The target is aspartate-semialdehyde dehydrogenase from Bacteroidota.

Target sequence: MVVSTYQSVTGTGKAAVDQLNAEIENTVKGMDNISVKKVYPYEIFKNALPQCDVFDESDYTKEELKLMREPLKIMGDDAFQLTATAVRVPVQGGHSESVNIEFENDFELDEVKKILSETPGVIVQDDVANQIYPMPLYSEGKDEVFVGRIRRDPSQPNTLNCWIVADNLRKGAATNTIQIAEYLVKKGWA

Starting minibinder sequence: SIFPKLFAIFLLFLDFDKMTVEELKGMAEGLRKIARILKEKGSGEETMKWRNIVRRLADVIEEYAEEKPGAEEVFRLIEEVRNILN

A model of the two together, with the target as the first chain:
Amino acid sequence: MVVSTYQSVTGTGKAAVDQLNAEIENTVKGMDNISVKKVYPYEIFKNALPQCDVFDESDYTKEELKLMREPLKIMGDDAFQLTATAVRVPVQGGHSESVNIEFENDFELDEVKKILSETPGVIVQDDVANQIYPMPLYSEGKDEVFVGRIRRDPSQPNTLNCWIVADNLRKGAATNTIQIAEYLVKKGWA
Amino acid sequence: SIFPKLFAIFLLFLDFDKMTVEELKGMAEGLRKIARILKEKGSGEETMKWRNIVRRLADVIEEYAEEKPGAEEVFRLIEEVRNILN
């Protein structure tokens, strides 16, 4: 599995939100951002920082290592392999993920979309002809997981691309994830 | 099956470090319920594999919950004692 994350400044905390807001205000006023108190190494407004948390000697960030290792630690090494790039973006609500998933067996794309659409706690927003896809701006403060851009990866067999958005700071996020898993098990897990 | 990998993706949105002890224990209880449902659905090799994974996940999460506030303090205290003894 290959994951690229696009993470809200709220994940860093209040000081990061204050940096973003100060940079926006200064820009609107025609002022530079030299004097803005920064928690990030650079301006975050009008930018994307391919760094969430600090680097270690592996040249990965601690956030990327957590994404790669936490599912493996919990599920065991034979469950799947994952690599990640975590990006900080000037967004205040929710995290977004670009996900590439290789399955052992082939799948029917319409069946995947149908199962996700029927799953309580999952909202499918996927109509590219009308520019319908998940965005953190509209998922902020909601407990649901939003999934869209569901399509095959033509470069590999048995591979799916999708876009996933959730507000992971919601108190109900863990309960929602368990309810999703319970539904999937009841409807035909394996 | 696609369901286990879909579940793993949704787990990636969770920040276990920011969850309370009550939330972690509730999640572990939910996962044990899911493991029982998997047992009831049959004894197929794939079903048995995922039942065992989900049960292990519940055990690891519950162990993590038991360590979260008091266990961190205990580990910190253990390191302080080691530093004194050196």

All structures and binding outcomes here are computed rather than measured.

Is the variant with L to F at position 14 predicted to hold the target more tightly?

Seemingly yes, by a large margin. The starting binder cannot be placed reliably on the target, whereas this variant rests its loop residue F14 against the target's T177. With no dependable earlier contacts to compare, the size of the gain is unexplained. This becomes the best design so far.

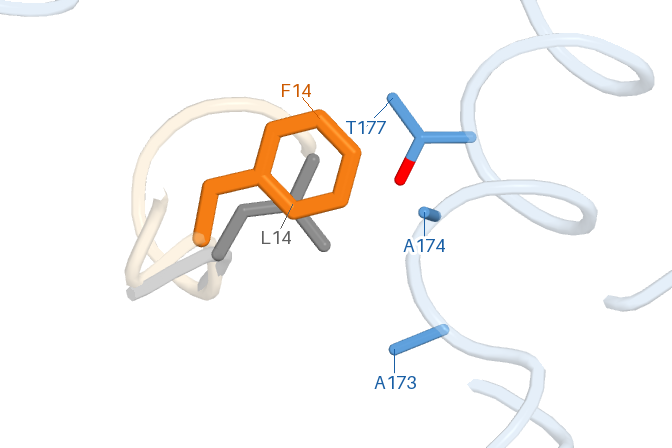
L to F at binder position 14, with the old side chain gray, the new one orange, and target residues A173, A174 and T177 blue. Dashes in these pictures mark polar contacts in a single prediction; some don't hold up in repeat predictions, and the text doesn't count them.

Can I to L at position 37, with R to K at position 51, be regarded as beneficial?

Yes, predicted binding improves, and both changes are kept. In the binder's second helix, L37 retains the contacts of I37 with target E182 and K186 and also reaches W189. Position 51, in the third helix, has no lasting target contact either way. Leucine's different branching may suit the tryptophan ring, though neither change is tested alone.

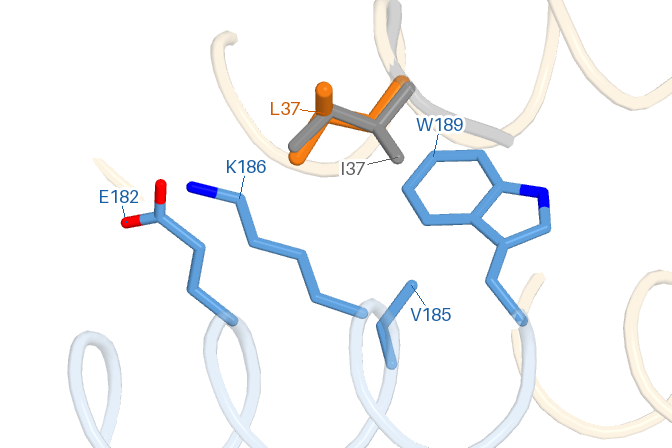
I to L at binder position 37, beside target E182, V185, K186 and W189.

Which direction does predicted affinity move with F to H at position 10 and I to E at position 53?

Sharply downward, and the pair is dropped. F10, in the binder's first helix, sits in a hydrophobic pocket of target L116, V122, V145, V147 and I180, while I53, in its third helix, meets target M75. After the changes, the binder has no reliable placement. Burying polar or charged groups against these greasy surfaces is probably costly, but either change could be responsible.

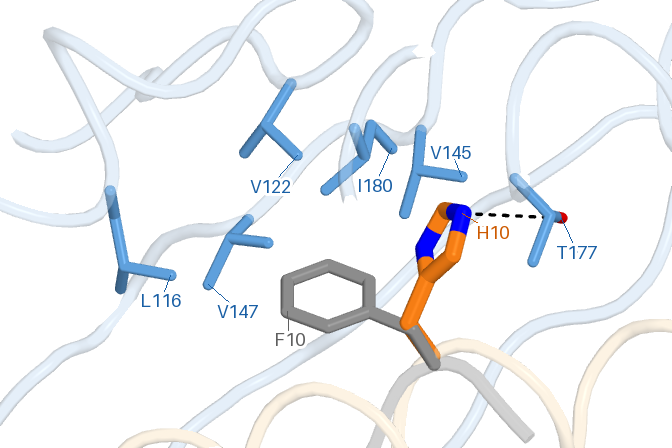
F to H at binder position 10, among target L116, V122, V145, V147 and I180.

Will the target be bound less tightly after R to Y at position 56?

Yes, far less tightly in the prediction, so R56 stays. From the binder's third helix, arginine lies along target K73 through G76 and hydrogen bonds to the backbone of M75. Tyrosine bonds to target E70 instead, keeping K73 and I74 but leaving M75 and G76. Contacts also shift along the binder's first helix, suggesting that arginine helps set how the whole binder sits.

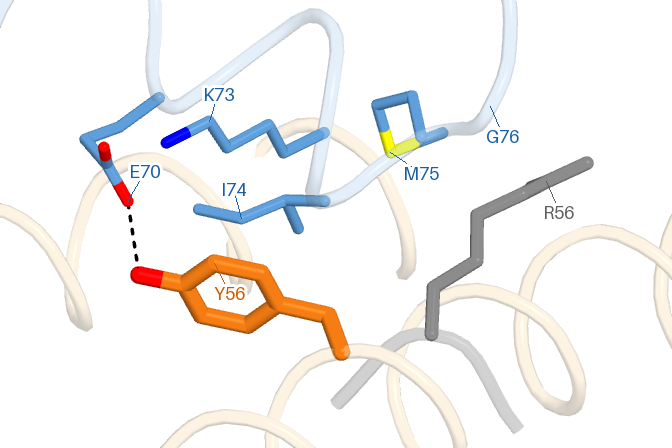
R to Y at binder position 56, with target E70, K73, I74, M75 and G76.

Does the variant with K to N at position 18 and E to W at position 23 hold on more tightly?

Seemingly not; its modelled grip stays similar, and it is set aside. Binder loop residue 18 loses a faint contact with target G11, while W23, in the second helix, leans on target K171, which E23 only grazes. Binder M27, L38 and R56 lose contacts elsewhere, perhaps offsetting whatever the larger ring adds.

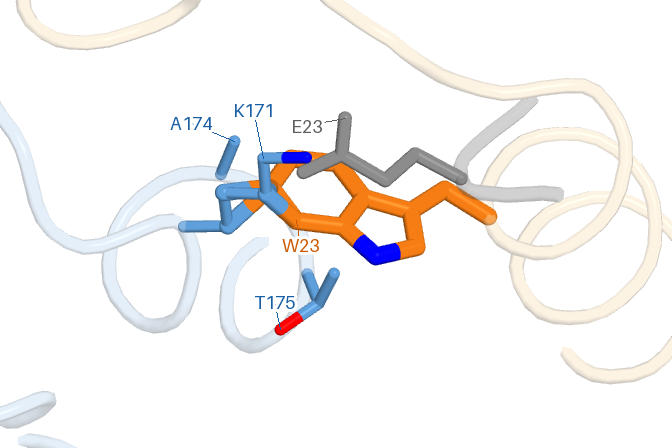
E to W at binder position 23, near target K171, A174 and T175.

Do F to L at position 10 and F to N at position 16 benefit engagement of the target?

No, they are predicted to be detrimental, and neither is kept. Binder L10 still reaches target V122 and I180, but no longer L116, V145 or V147. In the binder's loop, F16 lies against target E70 and I74, whereas N16 merely brushes K66 and E70. Other contacts come and go. An underfilled pocket is a plausible cause, though the missing ring at position 16 may matter too.

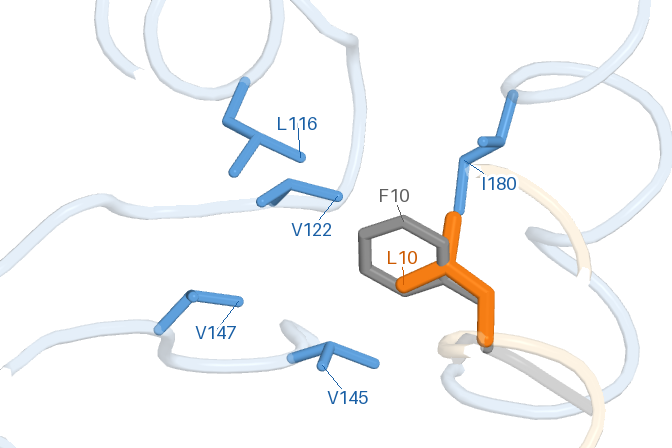
F to L at binder position 10, with target L116, V122, V145, V147 and I180.

Which way does computed affinity go with F to L at position 14 and E to R at position 79?

Upward, and this variant becomes the best design so far. Binder L14 touches target A174 as well as the T177 that F14 meets. Position 79, in the binder's fourth helix, makes no persistent target contact before or after, so any effect there is presumably indirect. Since leucine is the starting residue, the earlier gain is unlikely to reflect a strict need for a ring at position 14.

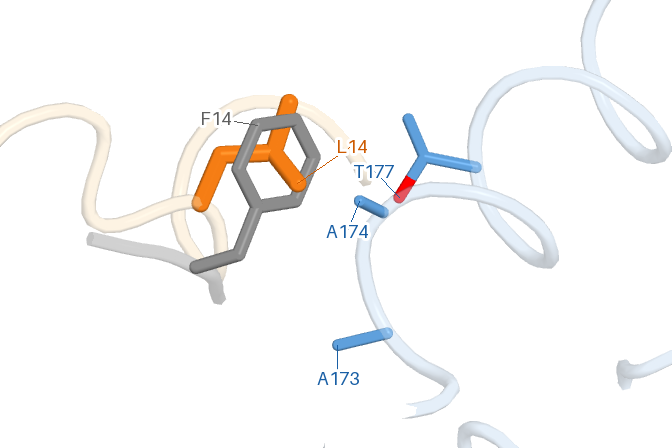
F to L at binder position 14, next to target A173, A174 and T177.

Will binding be weaker after F to A at position 13 and Y to E at position 64?

No, it is expected to be about equally tight, and the changes are not adopted. F13, in the binder's first helix, covers target H95, E97, I164, V165 and A166. Y64, in its third helix, hydrogen bonds to target R69 and E70. Neither replacement keeps a steady hold on the target, and the contacts do not explain why so much can be lost harmlessly.

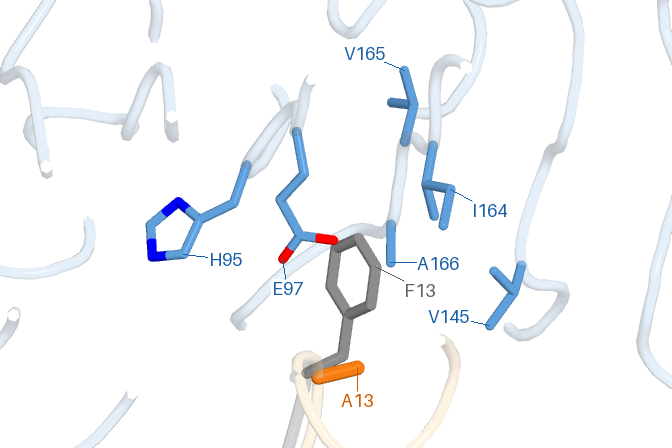
F to A at binder position 13, facing target H95, E97, I164, V165 and A166.

Does the binder grip more firmly with M to I at position 27 and L to D at position 37?

Apparently not; its predicted grip is much the same, so M27 and L37 remain in the second helix. I27 preserves methionine's nonpolar contacts with target A174 and I178. Binder D37 still meets target W189, but loses K186 and brings a negative charge close to that of E182. This site seems to tolerate even an awkward charge.

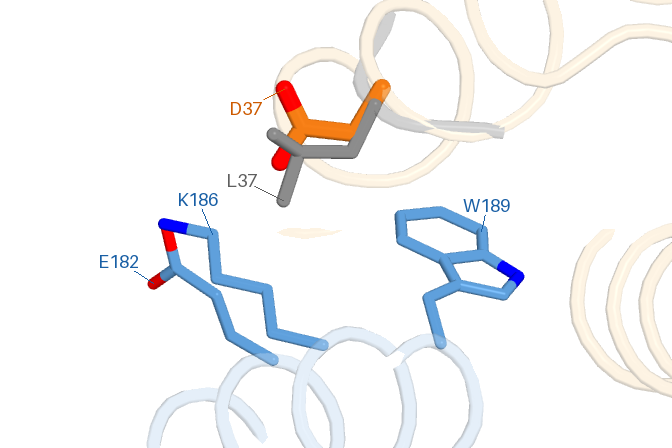
L to D at binder position 37, alongside target E182, K186 and W189.

Can I to L at position 2, together with F to H at position 13, be counted as helpful?

No, the pair is inconsequential for modelled binding and is left behind. Near the start of the binder's first helix, L2 keeps target F103 and F107 and adds V112. Binder H13 hydrogen bonds to target E97 and touches V145, I164 and A166, giving up H95 and V165. As with alanine, position 13 appears undemanding.

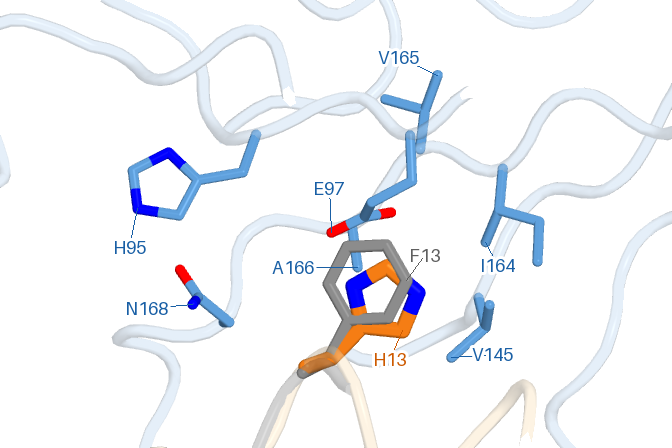
F to H at binder position 13, with target H95, E97, V145, I164 and A166.

Where does predicted affinity move with M to A at position 27 and K to E at position 41?

Essentially nowhere, and neither change to the second helix is retained. The short A27 only skims target A174, T175 and I178, where methionine rests against A174 and I178. Binder I34 now reaches target I178, possibly compensating. Position 41 contacts target W189 with either charge, which suggests that the side chain's carbon stem is enough for that contact.

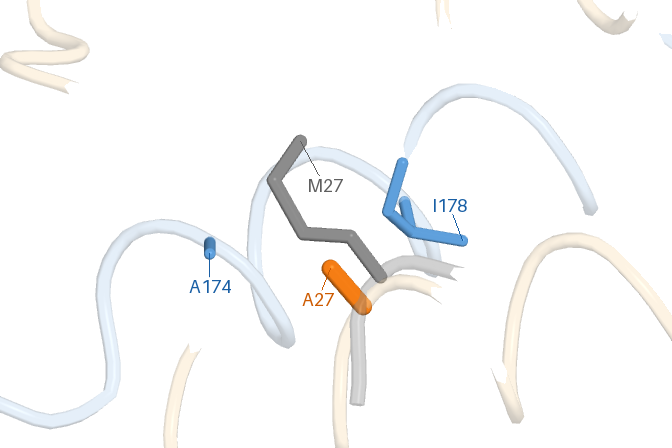
M to A at binder position 27, opposite target A174 and I178.

Will the target be held less tightly after L to R at position 11 and D to E at position 17?

Yes, computed binding is much weaker, and the variant is discarded. L11, in the binder's first helix, nestles against target P71, I74 and M75. R11 loses M75 and forms a salt bridge with target E70. In the binder's loop, E17 preserves the salt bridge of D17 to target K66. A charge on a hydrophobic patch is the likelier cause, although the changes are not separated and binder K5, F16 and Y64 also lose contacts.

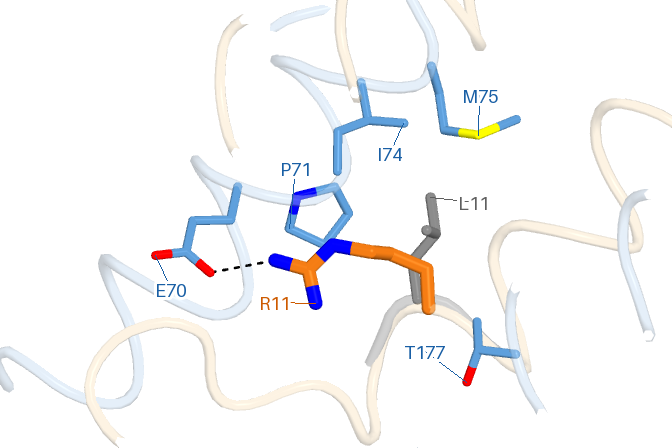
L to R at binder position 11, beside target E70, P71, I74 and M75.

Does the variant with M to V at position 19 and K to E at position 33 cling more tightly?

Seemingly not; its predicted hold stays similar, and it is not taken forward. In the binder's loop, the shorter V19 scarcely reaches target A174, which M19 contacts. In the second helix, K33 forms a salt bridge with target E182, while E33 has no regular partner. That bridge probably contributes little, as is common for charge pairs exposed to water.

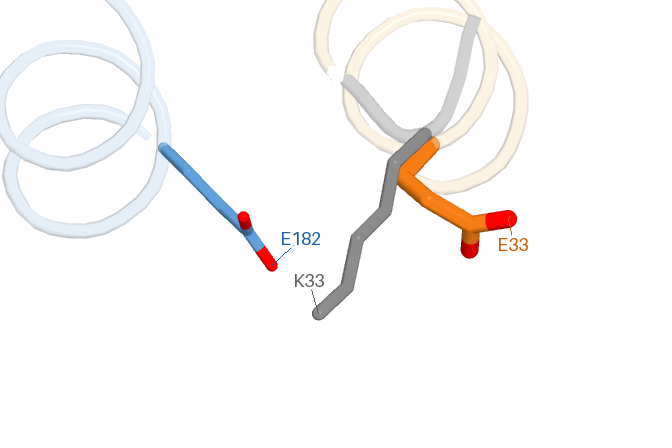
K to E at binder position 33, shown with target E182.

Is E to R at position 46 beneficial for engaging the target?

No, it makes little difference to predicted binding, so E46 stays. Glutamate in the binder's third helix just grazes target G188, whereas arginine settles against it and hydrogen bonds to its backbone. Meanwhile binder F3 loses target L184, and binder R56 replaces L11 against target M75. These gains and losses may cancel.

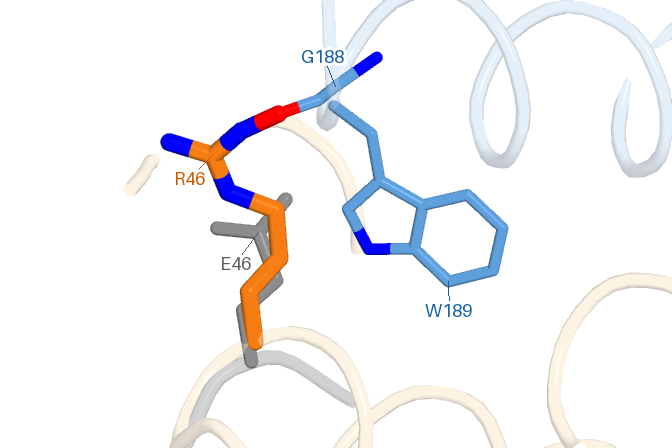
E to R at binder position 46, near target G188 and W189.

In which direction does modelled affinity shift with I to V at position 53?

It stays about where it is, and I53 is retained. Both branched, nonpolar side chains reach target M75 from the binder's third helix, and binder R56 again takes over from L11 against that methionine. A slightly smaller hydrophobic residue seems sufficient here.

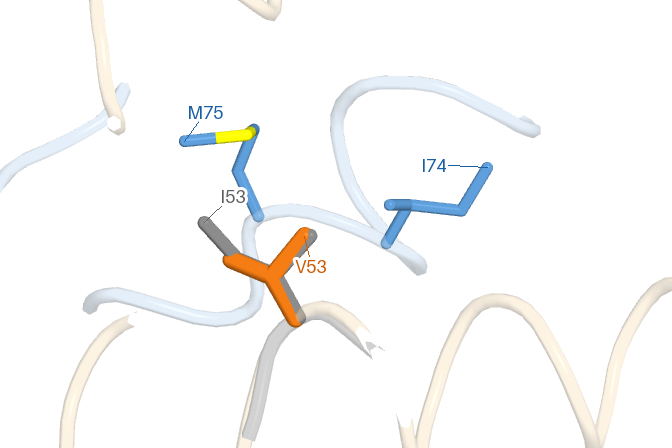
I to V at binder position 53, next to target I74 and M75.

Will the target be bound less tightly after I to L at position 34 and L to V at position 38?

No, about equally tightly by prediction, and the best design so far stands. In the binder's second helix, position 34 still meets target A181 and E182, and position 38 still meets target V185. Binder L37 gains contact with V185, while binder L31 and Y64 lose contacts. These similar nonpolar side chains appear to cover the target helix comparably.

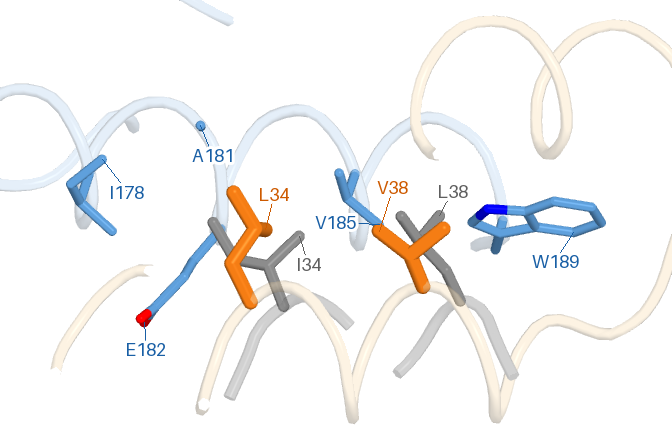
I to L at binder position 34 and L to V at position 38, with target I178, A181, E182, V185 and W189.

Which design comes out best overall?

It is the one carrying I to L at position 37, R to K at position 51 and E to R at position 79, with position 14 back to leucine. It is predicted to bind far better than the start, with a confidently modelled interface. Of the altered residues, only L37 touches the target, so contacts alone do not explain the gain.

Its sequence: SIFPKLFAIFLLFLDFDKMTVEELKGMAEGLRKIARLLKEKGSGEETMKWKNIVRRLADVIEEYAEEKPGAEEVFRLIREVRNILN

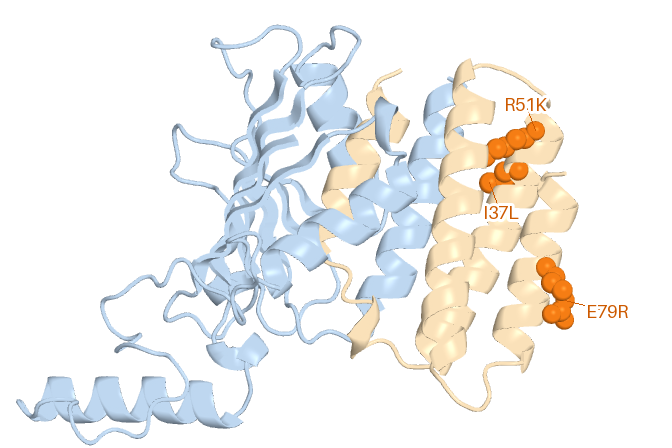
The whole final complex, with the target pale blue, the binder pale orange and side chains that differ from the start as orange spheres.

What does this target want from a binder?

The predictions favor a hydrophobic first helix, with a large nonpolar ring at position 10 filling the target pocket of L116, V122, V145, V147 and I180, and leucine at position 11 against target P71, I74 and M75. Nearby, they favor keeping binder F16 and a nonpolar residue such as isoleucine or valine at position 53. These preferences are mostly inferred from paired changes. The preference for arginine over tyrosine at position 56, where arginine bonds to the target backbone, is shown in isolation.

The binder's second helix covers the target's A174 to W189 stretch and is more forgiving, as are binder positions 13 and 64. The predictions argue against polar or smaller residues in the central pocket, charges on the hydrophobic patch around target M75, and trading established packing for a new hydrogen bond or salt bridge to target E70.